The target is a DUF3168 domain-containing protein from Bacillus.

Target sequence: MKYMAYVEKIDELIEEAVTININGVVFTGFSTICPYKIEEGKSYPVILDITVFDDIEINEGIDGVKNLKKMDNSFKYRISGILNRWFIDAGIIIIDEDEIFLEHSEYFNKYVEIEVDRINIEFVKES

Starting binder sequence: SRQARGQAFINLIQRIIAKGQSVIDKYQNAKPKGKGEEEKFKKIIRRLQKNLRLYQMPLADLQAL

Predicted structure:
């Protein structure tokens, strides 16, 4: 899923730490692919995926509220949404490029809470 | 301060790299129970190595300041 992301902040010291706004959903991701120069205050097409260093923690949720919650002073996020094989729908679609969700089919089409070590931002080249 | 923020980022990235390397070591030292599990461990290691490489440039840049 491709989104237009408004770039709210590019960290002064680590340019890969980018805070973006997609339809009112604001979070700080890690820019993993950026084939052009980006600027604060401008919008760019992006694709979002995740990185998990060890086993993924998945807990079944109750109320179905979709959100992203930053965990303290790290790139870690708690993501709440509807999980399937290919992505989590947390109000925005965050895809599973590394096939992490594949082994957790008991959680497919359920509201879950997962913890990820970072949310990756791929800036898509457009003509 | 700028210096304090820079050091906090260095410390954070070093902790992330150390955690990621610890997980890589776990899978490198584990004995797979068959060919399927061996392939799974190799895939996990490759994914982690790729992801940790992304921190090397930002860390070097911060340390050069």
């Amino acid at each position: 899923m491709k989104y237009m992301a408004y770039v709210e902040k590019i960290d002064e010291l680590i340019e890969e730490a980018v805070t973006i706004n997609i339809n009112g959903v604001v979070f700080t991701g890690f820019s993993t692919i950026c084939p052009y120069k980006i600027e604060e205050g401008k919008s760019y097409p992006v694709i979002l995926d995740i990185t998990v260093f060890d086993d993924i923690e998945i807990n079944e949720g109750i109320d179905g509220v979709k959100n992203l919650k930053k965990m303290d002073n790290s790139f870690k996020y708690r993501i709440s949404g509807i999980l399937n094989r290919w992505f989590i729908d947390a109000g925005i679609i965050i895809i599973d490029e590394d096939e992490i969700f594949l082994e957790h089919s008991e959680y497919f089409n359920k509201y879950v809470e997962i913890e990820v070590d970072r949310i990756n931002i791929e800036f898509v080249k457009e003509s | 301060s700028r210096q304090a923020r820079g050091q906090a980022f260095i410390n954070l990235i070093q902790r992330i790299i150390a955690k990621g390397q610890s997980v890589i070591d776990k899978y490198q030292n584990a004995k797979p129970k068959g060919k399927g599990e061996e392939e799974k461990f190799k895939k996990i290691i490759r994914r982690l190595q790729k992801n940790l490489r992304l921190y090397q440039m930002p860390l070097a840049d911060l340390q050069a300041l």

All structures and binding outcomes here are computed, not measured.

## Design 1: N51E

N51E changes the binder's helix 2, where Asn51 hydrogen-bonds to target Thr51 and Arg118. In this variant, predicted recognition of the target is poorer than in the starting design, which remains the current lead. No reliable bound structure emerges, but the longer glutamate may place its polar end poorly.

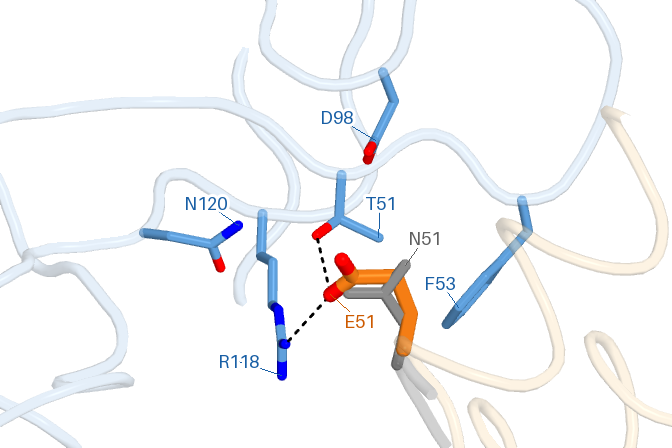
N51E, with the old side chain in gray, the new in orange, and target residues including Thr51 and Arg118 in blue. Here and below, any dashes link polar atoms that lie close in one sampled model; the discussion ignores those that don't recur across predictions.

## Design 2: L54M

Binder Leu54 rests against target Phe30 and Thr32. L54M has a roughly neutral influence on predicted binding and is not kept. Methionine retains only Thr32, and binder Tyr55 loses target Phe75, suggesting some tolerance in this packing.

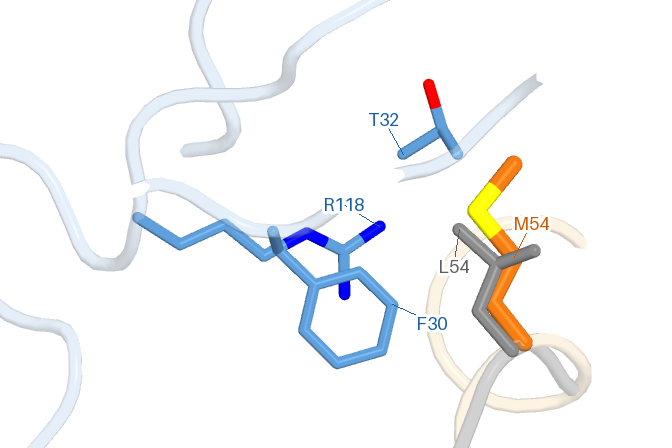
L54M beside target Phe30, Thr32 and Arg118.

## Design 3: K26N

Lys26, in the binder's helix 1, forms a salt bridge with target Asp54. In this model, K26N appears to leave the binder far worse at binding, so lysine stays. The complex cannot be modelled with confidence. A short, neutral asparagine probably cannot replace the charge pairing.

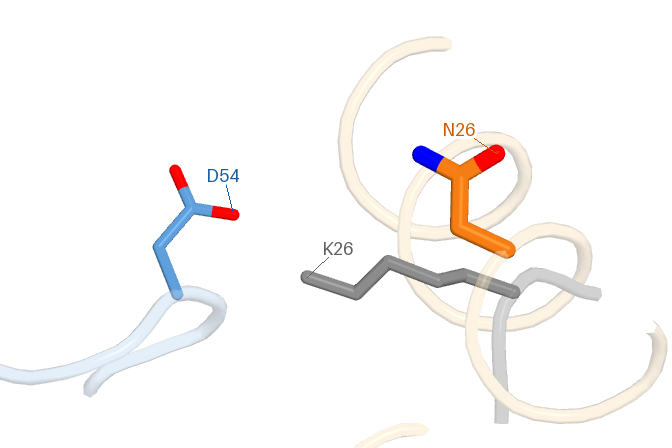
K26N beside target Asp54.

## Design 4: N51H

N51H puts a ring in place of the binder amide that bonds to target Thr51 and Arg118. It appears to have little effect on predicted binding and is not adopted. Histidine lies against target Thr51, hydrogen-bonds to Asp98 and has a backbone hydrogen bond with Arg118, while binder Lys43 loses its salt bridge to target Glu99. The new polar contacts may offset those lost.

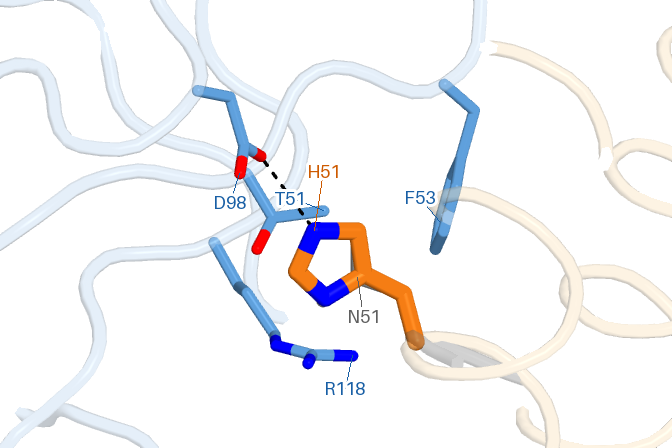
N51H among target Thr51, Phe53, Asp98 and Arg118.

## Design 5: D61R

D61R reverses the charge of binder Asp61, which sits late in helix 2 without a stable target contact. Predicted recognition is greatly improved, and this design becomes the current lead. Arginine lies against target Glu15 and forms a salt bridge with Glu16, probably turning repulsion from this acidic loop into attraction.

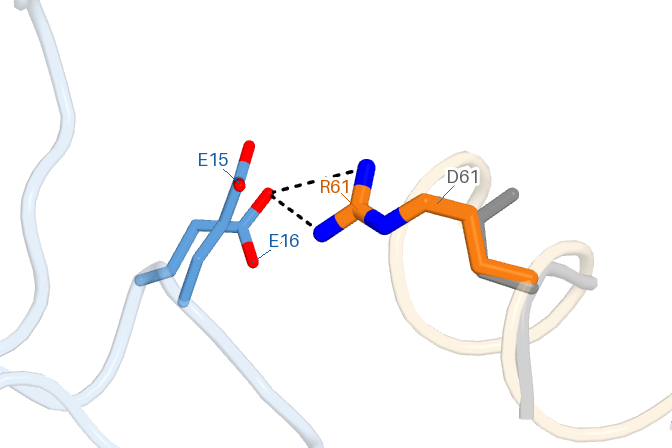
D61R beside target Glu15 and Glu16.

## Design 6: L48I

Binder Leu48, in helix 2, contacts target Phe53. L48I is about neutral for modelled binding and is not carried forward. Isoleucine still meets Phe53, now joined by binder Asn51, while binder Lys19 loses its salt bridge to target Asp117. Either aliphatic shape seems to suit the ring.

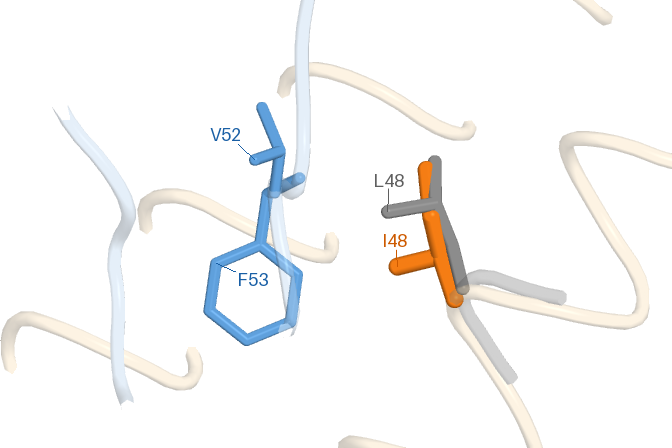
L48I beside target Val52 and Phe53.

## Design 7: V23R

Binder Val23, in helix 1, sits against target Asp54. In this model, V23R leaves the binder much worse at binding, and valine stays. Arginine pairs with Asp54, but the salt bridges from binder Lys26 to target Asp54 and binder Lys19 to target Asp117 disappear. Another positive charge between these lysines may displace them.

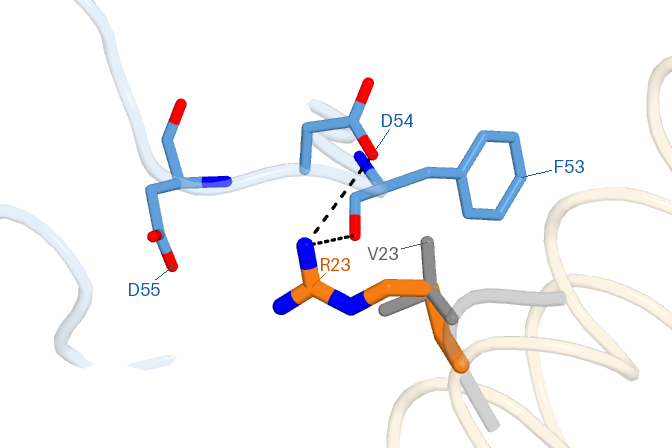
V23R near target Phe53, Asp54 and Asp55.

## Design 8: R5F

Binder Arg5, early in helix 1, pairs with target Asp11 and leans on Leu13. R5F appears to impair predicted binding and is dropped. Phenylalanine only grazes Leu13. Losing the Asp11 pairing probably outweighs a new salt bridge between binder Arg47 and target Asp98.

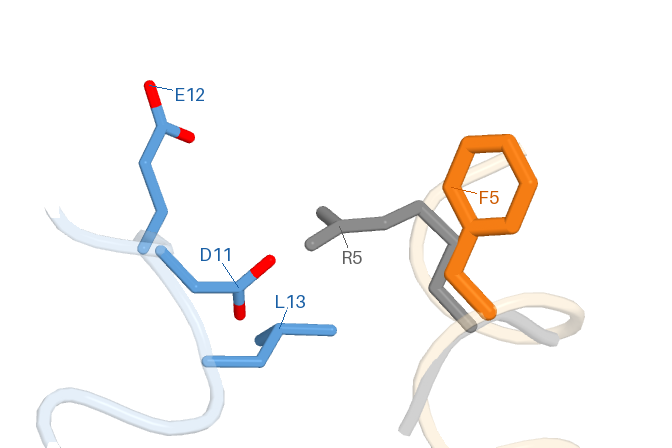
R5F beside target Asp11, Glu12 and Leu13.

## Design 9: N51V

N51V places a branched, nonpolar side chain where binder Asn51 hydrogen-bonds to target Thr51 and Arg118. Computed recognition is poorer than in the current lead, which stands. Valine touches target Thr51 and Phe53, while binder Leu52 loses Phe53. Packing alone seems not to replace the polar link to Arg118.

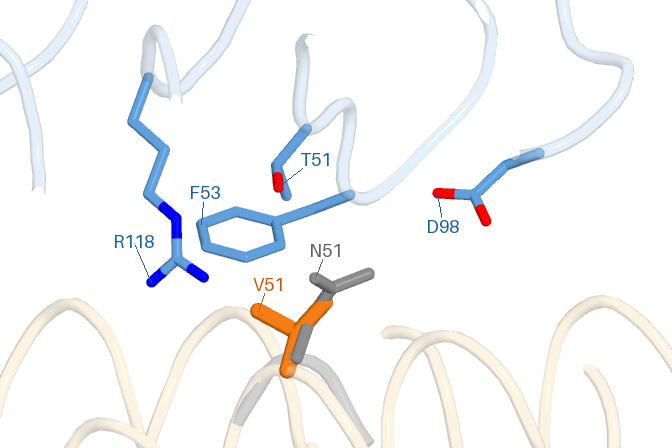
N51V among target Thr51, Phe53, Asp98 and Arg118.

## Design 10: P58F

Binder Pro58, in helix 2, nestles against target Ile14 and Glu16. P58F is predicted to disfavor binding and is set aside. Phenylalanine keeps those contacts and adds target Phe30, while binder Phe9 and Tyr27 gain target Phe75 and Asp54, respectively. However, binder Asn51 loses target Thr51, and binder Lys19 loses target Asp117, so the bulky ring may shift how the helices sit.

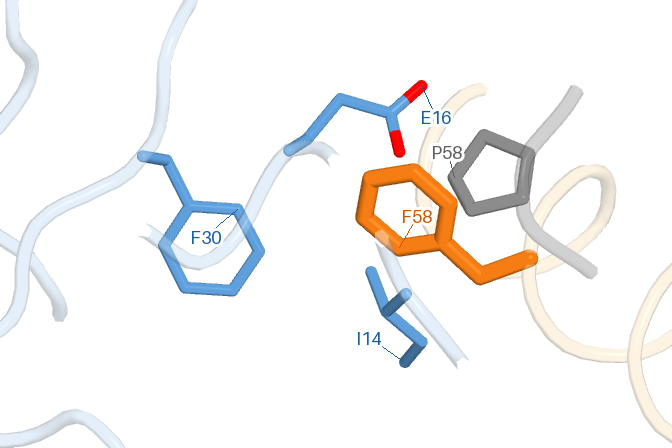
P58F beside target Ile14, Glu16 and Phe30.

## Design 11: R5K

R5K shortens the binder side chain that meets target Asp11 and Leu13. In this model, the binder appears no better or worse at binding, so arginine remains. Lysine preserves the salt bridge and packing, though binder Arg47 loses its hydrogen bond to the backbone of target Val52. Positive charge seems to be what position 5 needs.

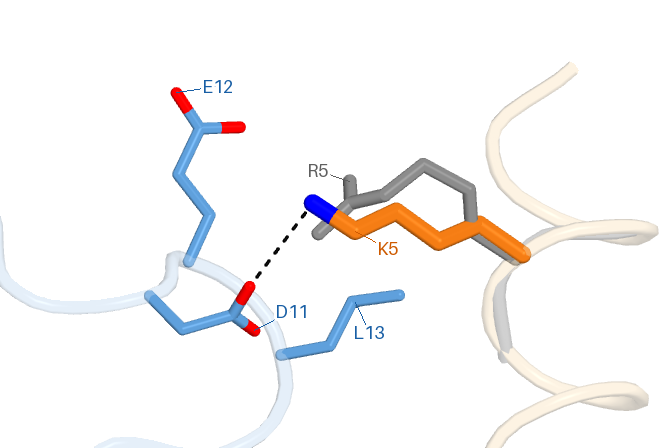
R5K beside target Asp11, Glu12 and Leu13.

## Design 12: L62H

Binder Leu62, near the end of helix 2, touches target Leu13. L62H appears to impair predicted binding severely and is rejected. The model finds no dependable bound arrangement, but a polar ring plausibly suits this hydrophobic contact poorly.

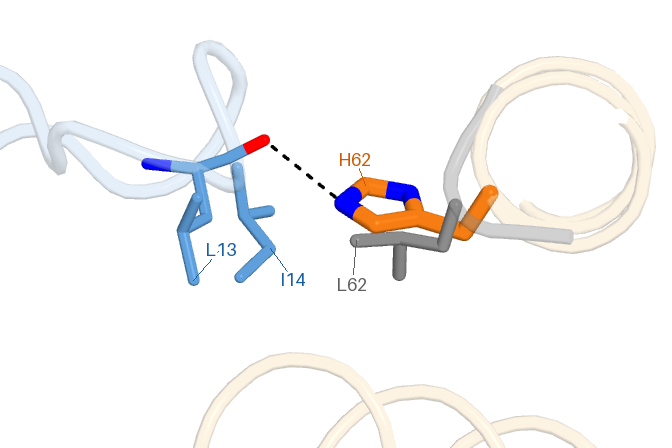
L62H near target Leu13 and Ile14.

## Design 13: F9L

Binder Phe9, in helix 1, covers target Asp11, Leu13 and Ile14. In the F9L variant, predicted recognition is improved, and the current lead now carries F9L/D61R. Leucine keeps Leu13 and Ile14 but leaves Asp11, and binder Ile16 gains contact with target Phe75. The smaller side chain may let the helix settle without crowding a charged group.

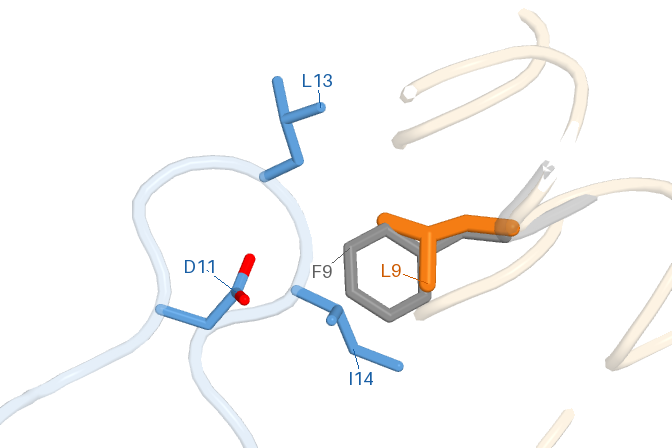
F9L beside target Asp11, Leu13 and Ile14.

## Design 14: N51D

N51D puts a similarly sized acid where binder Asn51 bonds to target Thr51 and Arg118. Its predicted influence on binding is about neutral, and it is not kept. Aspartate forms a salt bridge with Arg118. Binder Lys19 gains target Phe53, but binder Leu52 and Tyr55 lose it, and Tyr55 stops packing against Arg118. Since aspartate is tolerated, glutamate's difficulty is probably geometry more than charge.

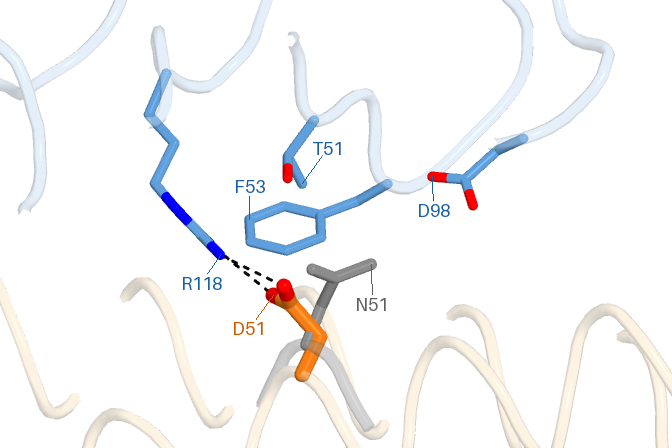
N51D among target Thr51, Phe53, Asp98 and Arg118.

## Design 15: E39R

Binder Glu39, in helix 2, makes no lasting contact with the target. In this model, E39R leaves binding about the same, and the current lead stands. Arginine finds no steady partner either, suggesting that added positive charge needs a target acid within reach.

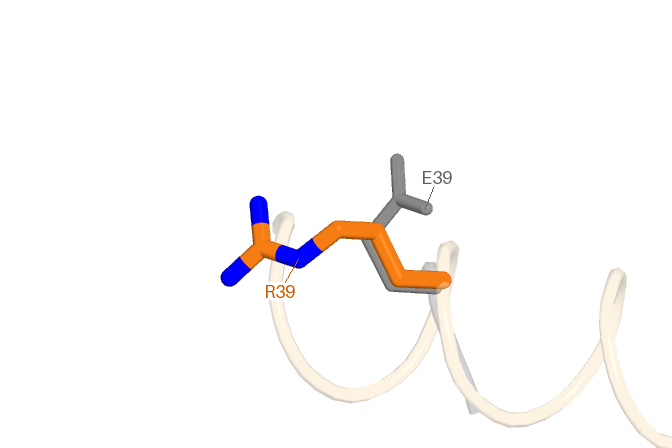
E39R, with no target residue close enough to draw.

## Design 16: G20I

Binder Gly20, in helix 1, has no persistent target contact. G20I appears to improve predicted binding and joins the current lead. Isoleucine reaches target Phe53, and binder Leu12, Asn51 and Leu54 gain target Phe75, Phe53 and Phe30, respectively. Asn51 gives up target Thr51, and binder Leu52 leaves Phe53. Isoleucine probably fills a gap and may also steady the helix.

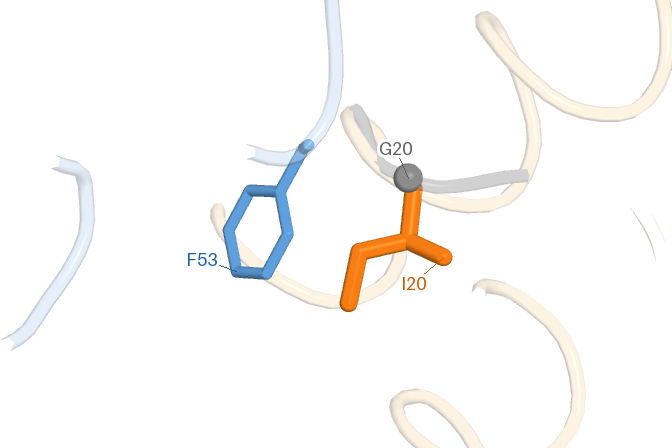
G20I beside target Phe53.

## The resulting binder

The best design overall is F9L/G20I/D61R, with a confidently modelled interface and far better predicted binding than the starting design.

Final binder sequence: SRQARGQALINLIQRIIAKIQSVIDKYQNAKPKGKGEEEKFKKIIRRLQKNLRLYQMPLARLQAL

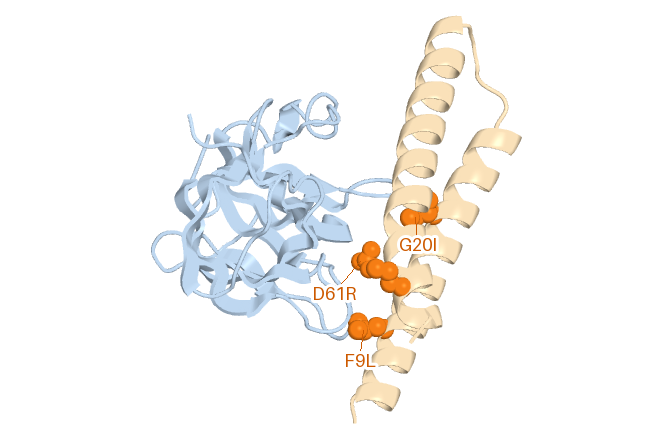
The final complex, with the target in pale blue, the binder in pale orange and the F9L/G20I/D61R side chains as orange spheres.

## What this target wants

The predictions favor nonpolar packing flanked by positive charges. Binder Leu12, Ile16, Ile20, Leu48, Leu54 and Tyr55 cover the target's Phe30, Phe53 and Phe75, while binder Leu9, Pro58 and Leu62 cover its Leu13 and Ile14. Around these patches, binder Arg5, Lys26 and Arg61 pair with target Asp11, Asp54 and Glu16, respectively, and lysine also serves at position 5. Binder position 51 favors a compact polar residue that stays linked to target Arg118.

The predictions argue against removing the charge at binder positions 5 or 26, crowding the lysines with arginine at 23, and placing glutamate or valine at 51 or histidine at 62. More bulk is not always favored: isoleucine outranks glycine at 20, but leucine at 9 and proline at 58 both outrank phenylalanine.